User: What is the target, and where does the binder sit?

Expert: It is an HTH cro/C1-type domain-containing protein from Eubacteriales, possibly just one domain of it. A nanobody sits against a mostly helical patch that includes a short loop. Treat every effect on binding as a prediction, since structures and outcomes alike are computed, not measured.

User: Here are the sequences, each numbered sequentially, with no antibody numbering scheme.

Target: MMNYAGLDKELLLERAGEFIVNARKKNGITQEGLLRLIDKGCNLNMDRNTLSLIERGRVATNWLNLMVIQHVLGFSFDDFINFVTNPDS

Starting nanobody, the first reference: QVQLQESGGGLVQAGGSLRLSCAASGRISSSYEIGWFRQAPGTEREFVAAIFLLGGITYYADSVKGRFTISIDKAKNTVYLQMNSLKPEDTAVYYCAAFDLSDDDSPFDYWGQGTQVTVSS

Computed backbone of the complex, before any changes:
Amino acid sequence: MMNYAGLDKELLLERAGEFIVNARKKNGITQEGLLRLIDKGCNLNMDRNTLSLIERGRVATNWLNLMVIQHVLGFSFDDFINFVTNPDS
Amino acid sequence: QVQLQESGGGLVQAGGSLRLSCAASGRISSSYEIGWFRQAPGTEREFVAAIFLLGGITYYADSVKGRFTISIDKAKNTVYLQMNSLKPEDTAVYYCAAFDLSDDDSPFDYWGQGTQVTVSS
Repeated sequence: MMNYAGLDKELLLERAGEFIVNARKKNGITQEGLLRLIDKGCNLNMDRNTLSLIERGRVATNWLNLMVIQHVLGFSFDDFINFVTNPDS
Repeated sequence: QVQLQESGGGLVQAGGSLRLSCAASGRISSSYEIGWFRQAPGTEREFVAAIFLLGGITYYADSVKGRFTISIDKAKNTVYLQMNSLKPEDTAVYYCAAFDLSDDDSPFDYWGQGTQVTVSS
């Protein structure tokens, strides 16, 4: 089983998904709104189920999907890593 | 609710430039996408350019890429369309429109009244 920073895969994915949900909601947009922003801004037609699985922590998405989400939502990767690896903060 | 008012249209010779303004009133937030559309007589309304207020991401119709630039002044709640190297085929009524990404209803539900751009040869 994968271990990173003393955390297992399930917890890492749940924290990553939670961070993305918080970032999307902080910007006041729906999942459909985010999908539109990715499509028009990055020329990537991300499947709605893919975004839902990412946000619920049910999939380890590829680095490209993470990069486009970060690009359109504008969060820092440092904040992302800190949130994901510090579940007690 | 957002209300949109276009301005800056007029008559210009081919090769010239114009800057259109779309002033937004009411509450505007990072969840909005503002776009420009145009319609010439006897044709369907066509997309020109858009900007997402979140992150300032822009995109353009192929027919205007490299000639038109969309931008925003958030302090004035105003979106601009800088139109350079104008051609007679750019002649149309230009409309700005808004899409609220916080809402899954119909896209581009808010429209301005339009401003006429006429490019003479």

What touches what?

Expert: In the binder's CDR1, Glu33 forms a salt bridge with target Arg36. In CDR2, Phe52 lies against target Leu37 and Lys40, Leu54 against Asn27 and Leu37, Ile57 against Gly41 and Val72, and Tyr59 against Lys40. In CDR3, Phe99 meets target Arg36, Leu101 covers Ile29, Gly33 and Arg36, and both Leu101 and Asp104 hydrogen-bond to Thr30.

User: What happens with the binder mutations S30G, D104N and F108Y?

Expert: Predicted binding is weaker. In the reference, Asp104 bonds to target Thr30 and rests on Glu32, while Ser30 only grazes target Asn27 and Phe108 grazes Arg36. The mutant has no reliable pose. Neutralizing Asp104 may weaken its hydrogen bond, but the three effects cannot be separated.

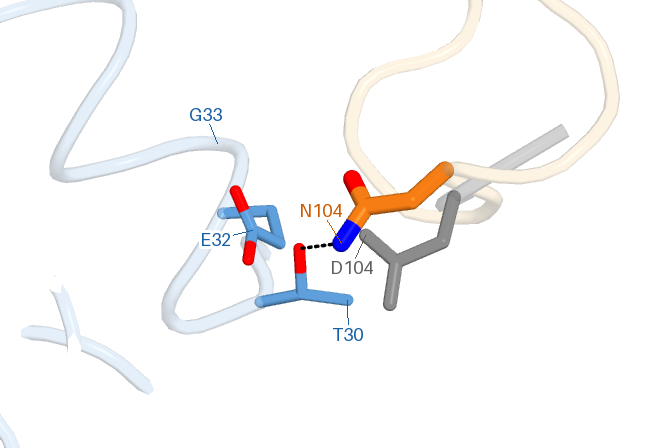
D104N beside target Thr30, Glu32 and Gly33, with the old side chain gray, the new one orange and target residues blue. Throughout, dashed lines are the polar contacts of just the one model drawn; the description keeps to bonds found in a majority of the models.

User: And S30Y with Y59E?

Expert: Predicted affinity falls sharply, and the model cannot place the binder with confidence. Ser30 is marginal, but Tyr59 lays its ring against target Lys40. Glutamate could in principle pair with that lysine, so the result may mean the ring's surface matters more, unless the bulky Tyr30 is responsible.

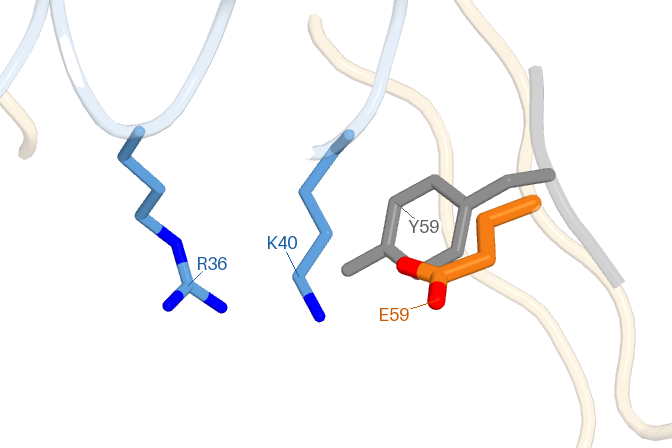
Y59E near target Arg36 and Lys40.

User: How about E33V and F52L?

Expert: This mutant is far less likely to bind, by the model. Valine cannot make Glu33's salt bridge to target Arg36, and leucine offers less surface than Phe52 to target Leu37 and Lys40. Either loss could explain why no dependable pose emerges.

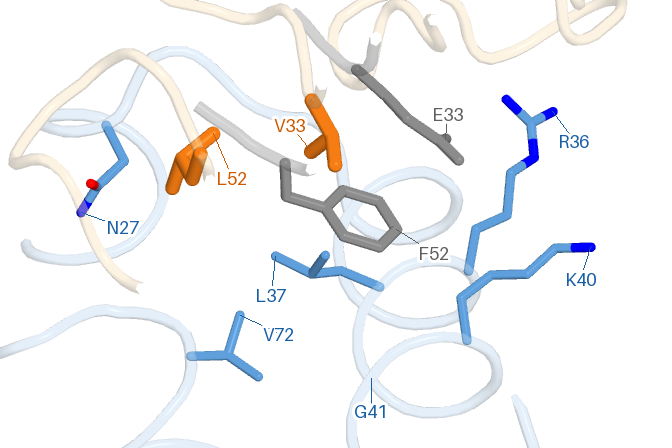
F52L and E33V with target Arg36, Leu37 and Lys40.

User: What do L54M and S102Q do?

Expert: The modelled interface deteriorates greatly, leaving the pose uncertain. Leu54 fits against target Asn27 and Leu37, and Ser102 skims the target loop from Gly28 to Thr30. Both replacements are longer and more flexible, which may suit these spots poorly.

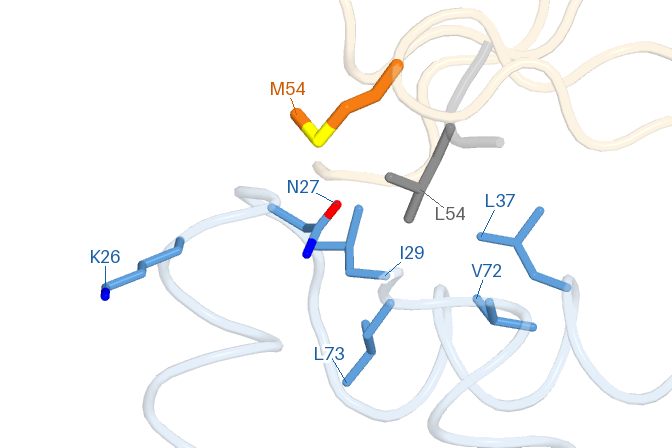
L54M near target Asn27, Ile29 and Leu37.

User: And L54W paired with I57M?

Expert: Predicted affinity falls. Tryptophan is much bulkier than Leu54, and methionine lacks the branched shape that Ile57 sets against target Gly41 and Val72. Both remain hydrophobic, so shape may be the issue, though there is no trustworthy pose to confirm it.

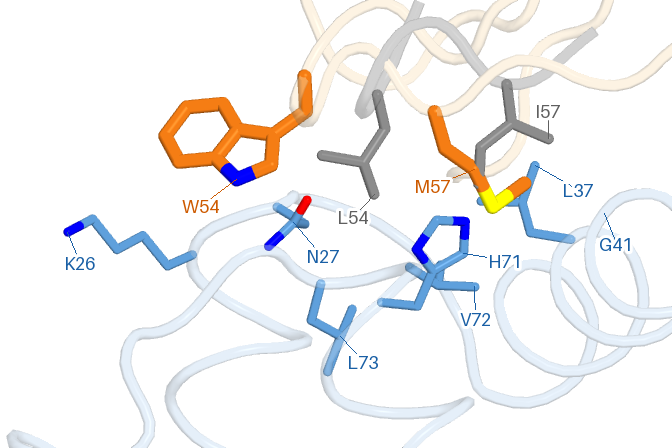
I57M and L54W near target Asn27, Leu37, Gly41 and Val72.

User: What comes of F99L and D103R?

Expert: Predicted binding is much stronger, and this mutant becomes the reference. Leu99 touches target Arg36 more lightly than phenylalanine does. Arg103 brushes target Thr30, as the aspartate does, and also Glu32. Binder Asp105 gains a backbone hydrogen bond to Glu32, although it and Asp104 now sit close to that like charge. Arginine may offset this acidic cluster, but neither mutation is tested alone.

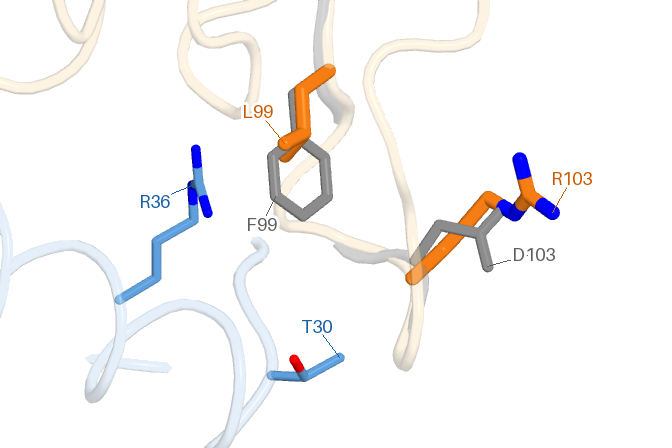
F99L and D103R beside target Thr30 and Arg36.

User: What about L54Y and Y59Q?

Expert: By the model, the binder is much less likely to bind, and it finds no convincing position. In the current reference, Leu54 contacts target Asn27, and Tyr59 hydrogen-bonds to Arg36 as well as lying on Lys40. Glutamine may fail to do both jobs, or a ring may be too large at 54.

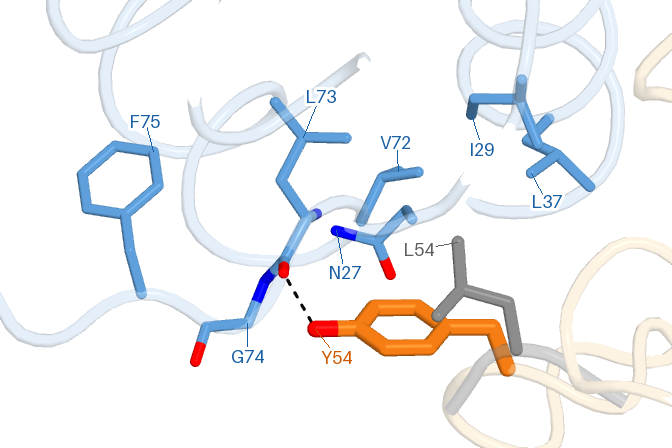
L54Y near target Asn27, Leu37 and Val72.

User: How do S31A and G55N fare?

Expert: The modelled interface improves, and both mutations join the reference. Ala31 keeps serine's light touch on target Asn27, Gly28 and Ile29. Gly55 has no lasting contact, whereas Asn55 hydrogen-bonds to the backbone of target Val72. That bond is the likelier cause, though alanine may contribute.

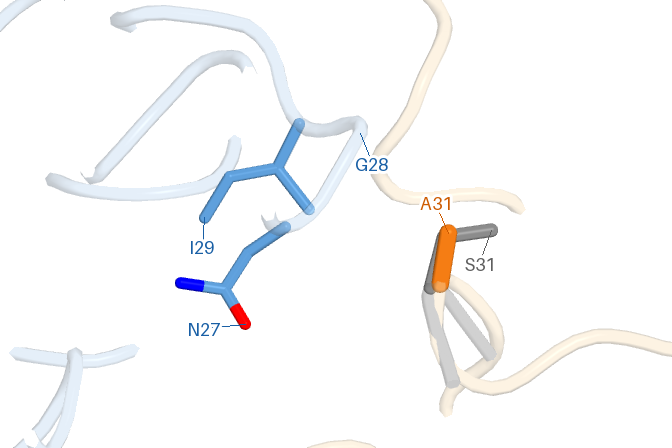
S31A beside target Asn27, Gly28 and Ile29.

User: What about A31N with E33Y?

Expert: Predicted affinity drops steeply, with no credible pose. Asparagine adds bulk beside the target loop, and tyrosine removes the charge that pairs with target Arg36. As with the earlier valine, losing that salt bridge is a plausible cause.

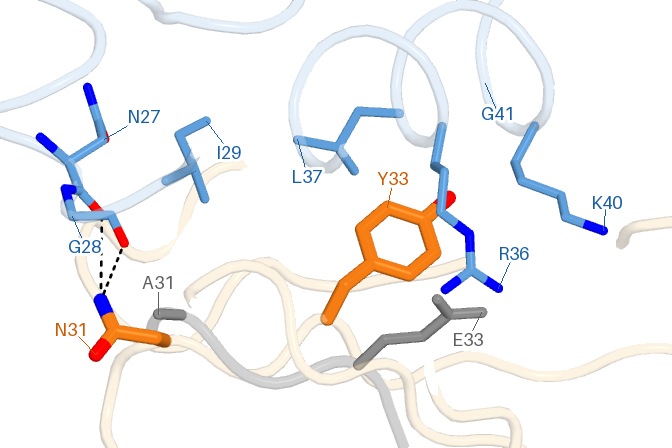
E33Y and A31N near target Asn27, Ile29, Arg36 and Lys40.

User: And the trio F52I, N55G and S102G?

Expert: Predicted binding is far weaker. Ile52 keeps target Leu37 and Lys40 but misses Arg36, which Phe52 reaches. Gly55 gives up the bond to Val72, while Gly102 skims the loop much as serine does. Binder Leu54 picks up target Leu37 and Ile57 picks up Lys40, apparently without making up for the losses.

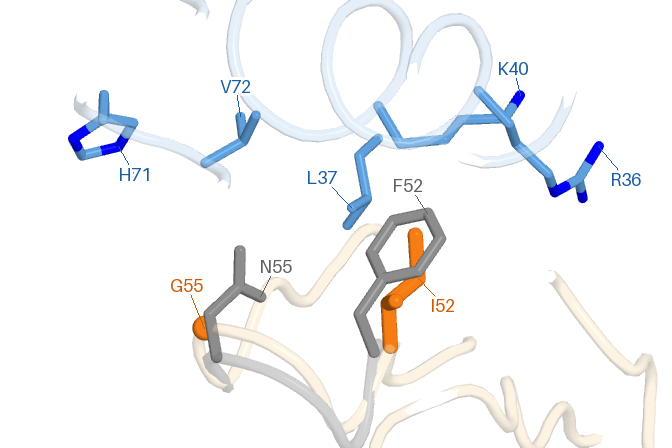
F52I and N55G with target Arg36, Leu37, Lys40 and Val72.

User: What is the effect of Y59G, L99I and S102N?

Expert: The modelled interface deteriorates badly, and the binder's placement is unresolved. Glycine removes the side chain that engages target Arg36 and Lys40. Leu99, which by now rests on Arg36, changes its branching, and position 102 grows beside the loop. Losing Tyr59 is the most obvious suspect, but it is not isolated.

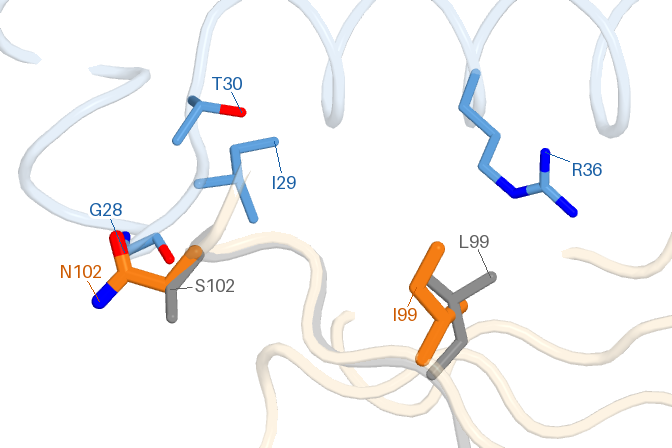
S102N and L99I near target Gly28, Ile29, Thr30 and Arg36.

User: And S102N together with F52Q?

Expert: This mutant is much less likely to bind, by the model. The pose shifts. Asn102 forms hydrogen bonds with target Gly28, Thr30 and Arg36, and Gln52 bonds to the Leu37 backbone but lacks phenylalanine's packing on Arg36 and Lys40. Binder Glu33 switches its salt bridge to Lys40, and Tyr59 and Leu99 lose their hold on Arg36. The new bonds seem a poor trade for the arrangement around that arginine.

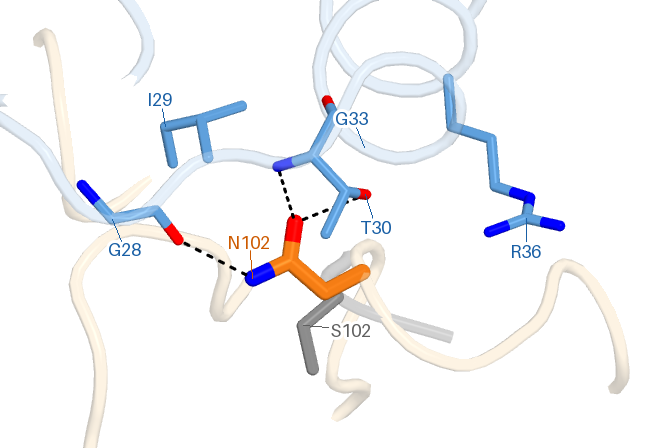
S102N with target Gly28, Thr30 and Arg36, the old binder laid onto the new pose.

User: What do A31K, L101V and D105G give?

Expert: A large fall in predicted affinity. Leu101 spans target Ile29, Gly33, Arg36 and Leu37 and pairs backbone to backbone with Thr30, but the shorter valine retains only Ile29. Lys31 loses alanine's faint contacts. Gly105 keeps the backbone bond to Glu32 and removes a like charge, so the lost reach at 101 is the likeliest explanation.

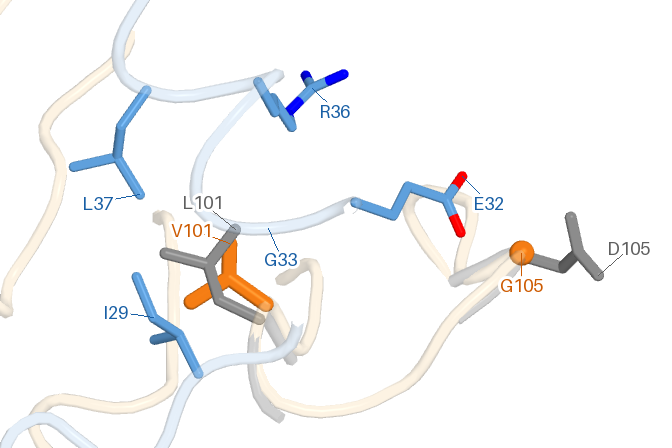
L101V and D105G with target Ile29, Glu32, Gly33, Arg36 and Leu37.

User: How about S106M, P107K and F108Y?

Expert: Predicted affinity rises, making this the reference. Ser106 has no steady contact, but Met106 lies across target Glu32, Gly33 and Arg36, plausibly adding useful buried surface. Position 107 still makes no steady contact, and 108 still grazes Arg36. Binder Arg103 gains a backbone bond to Thr30. Asp104 loses its packing on Thr30 and its like-charge approach to Glu32, and Asp105 loses its backbone bond. Any of the three mutations could drive this rearrangement.

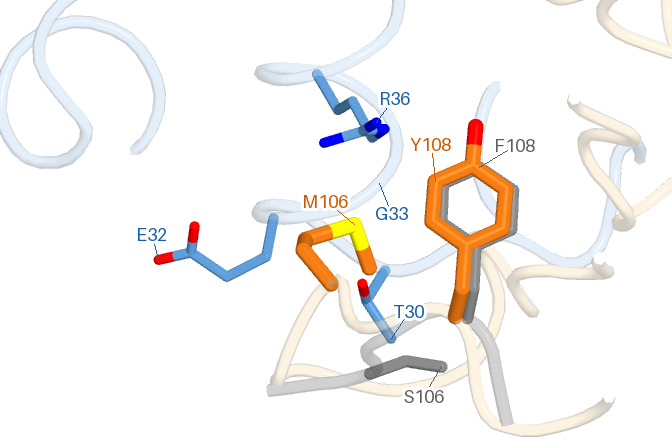
S106M and F108Y near target Thr30, Glu32, Gly33 and Arg36.

User: What happens with F52W and L101M?

Expert: Predicted binding becomes much weaker. Trp52 keeps target Leu37 but trades Arg36 and Lys40 for Asn27, Ile29 and Val72. Met101 preserves the bonds to Thr30, yet exchanges Arg36 for Leu37. Both positions leave Arg36, which may outweigh the added contacts.

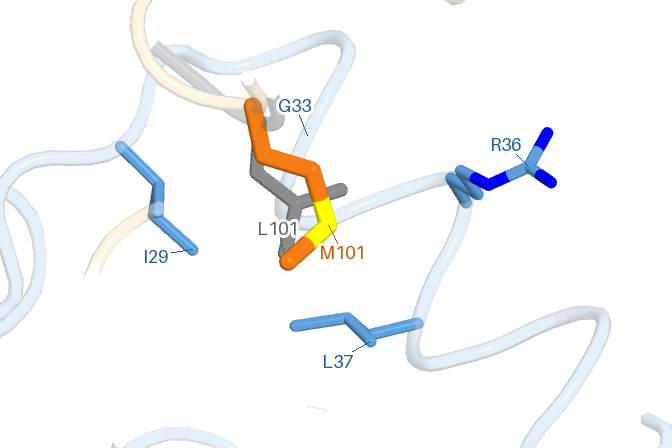
L101M with target Ile29, Gly33, Arg36 and Leu37.

User: And L54S with M106H?

Expert: The modelled interface deteriorates markedly. Ser54 only brushes target Asn27 and Leu37, where leucine sits firmly on Asn27. His106 keeps Glu32 and Arg36 but misses Gly33, and binder Leu101 and Arg103 each lose a backbone bond to Thr30. Less nonpolar packing and a loosened CDR3 may both contribute.

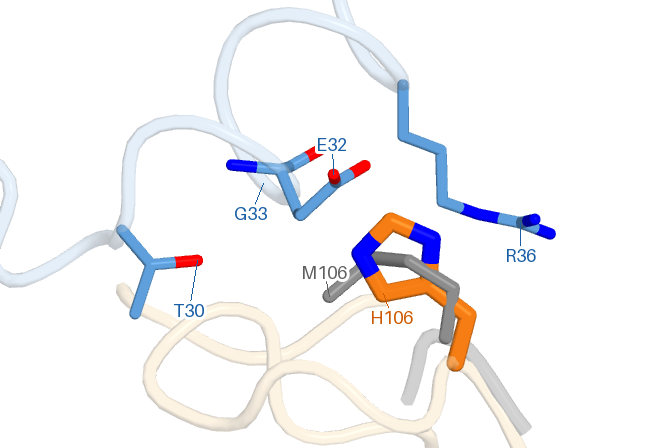
M106H beside target Thr30, Glu32, Gly33 and Arg36.

User: Which design comes out best overall?

Expert: The reference carrying S31A, G55N, F99L, D103R, S106M, P107K and F108Y. Its predicted binding is far stronger than the starting nanobody's, and its interface is modelled with confidence.

Final sequence: QVQLQESGGGLVQAGGSLRLSCAASGRISSAYEIGWFRQAPGTEREFVAAIFLLNGITYYADSVKGRFTISIDKAKNTVYLQMNSLKPEDTAVYYCAALDLSRDDMKYDYWGQGTQVTVSS

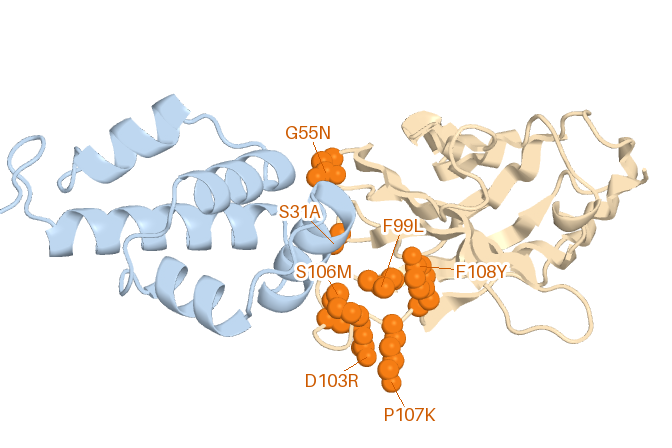
The final complex, target pale blue and binder pale orange, with side chains that differ from the start as orange spheres.

User: So what does this target want from a binder?

Expert: The predictions favor surrounding target Arg36, with an acid at binder position 33, phenylalanine at 52, tyrosine at 59, and aliphatic side chains at 99, 101 and 106. Phe52 and Tyr59 also cover target Lys40, and Phe52 covers Leu37. Leu101 has the reach to span target Ile29 and Gly33 while its backbone bonds to Thr30, a residue also held by binder Arg103 and Asp104. In CDR2, the predictions favor Leu54 against target Asn27, Ile57 against Gly41, and a hydrogen-bonding asparagine at 55 for the Val72 backbone.

They disfavor removing the charge at 33 or the ring at 59, replacing Phe52, Leu54 or Leu101 even with other hydrophobic residues, and enlarging 31 or 102 beside the target loop. Acidic crowding near target Glu32 also looks worth avoiding. Because every mutant combines mutations, these preferences are inferences, and the most consistent is that new contacts elsewhere do not repay a lost hold on Arg36.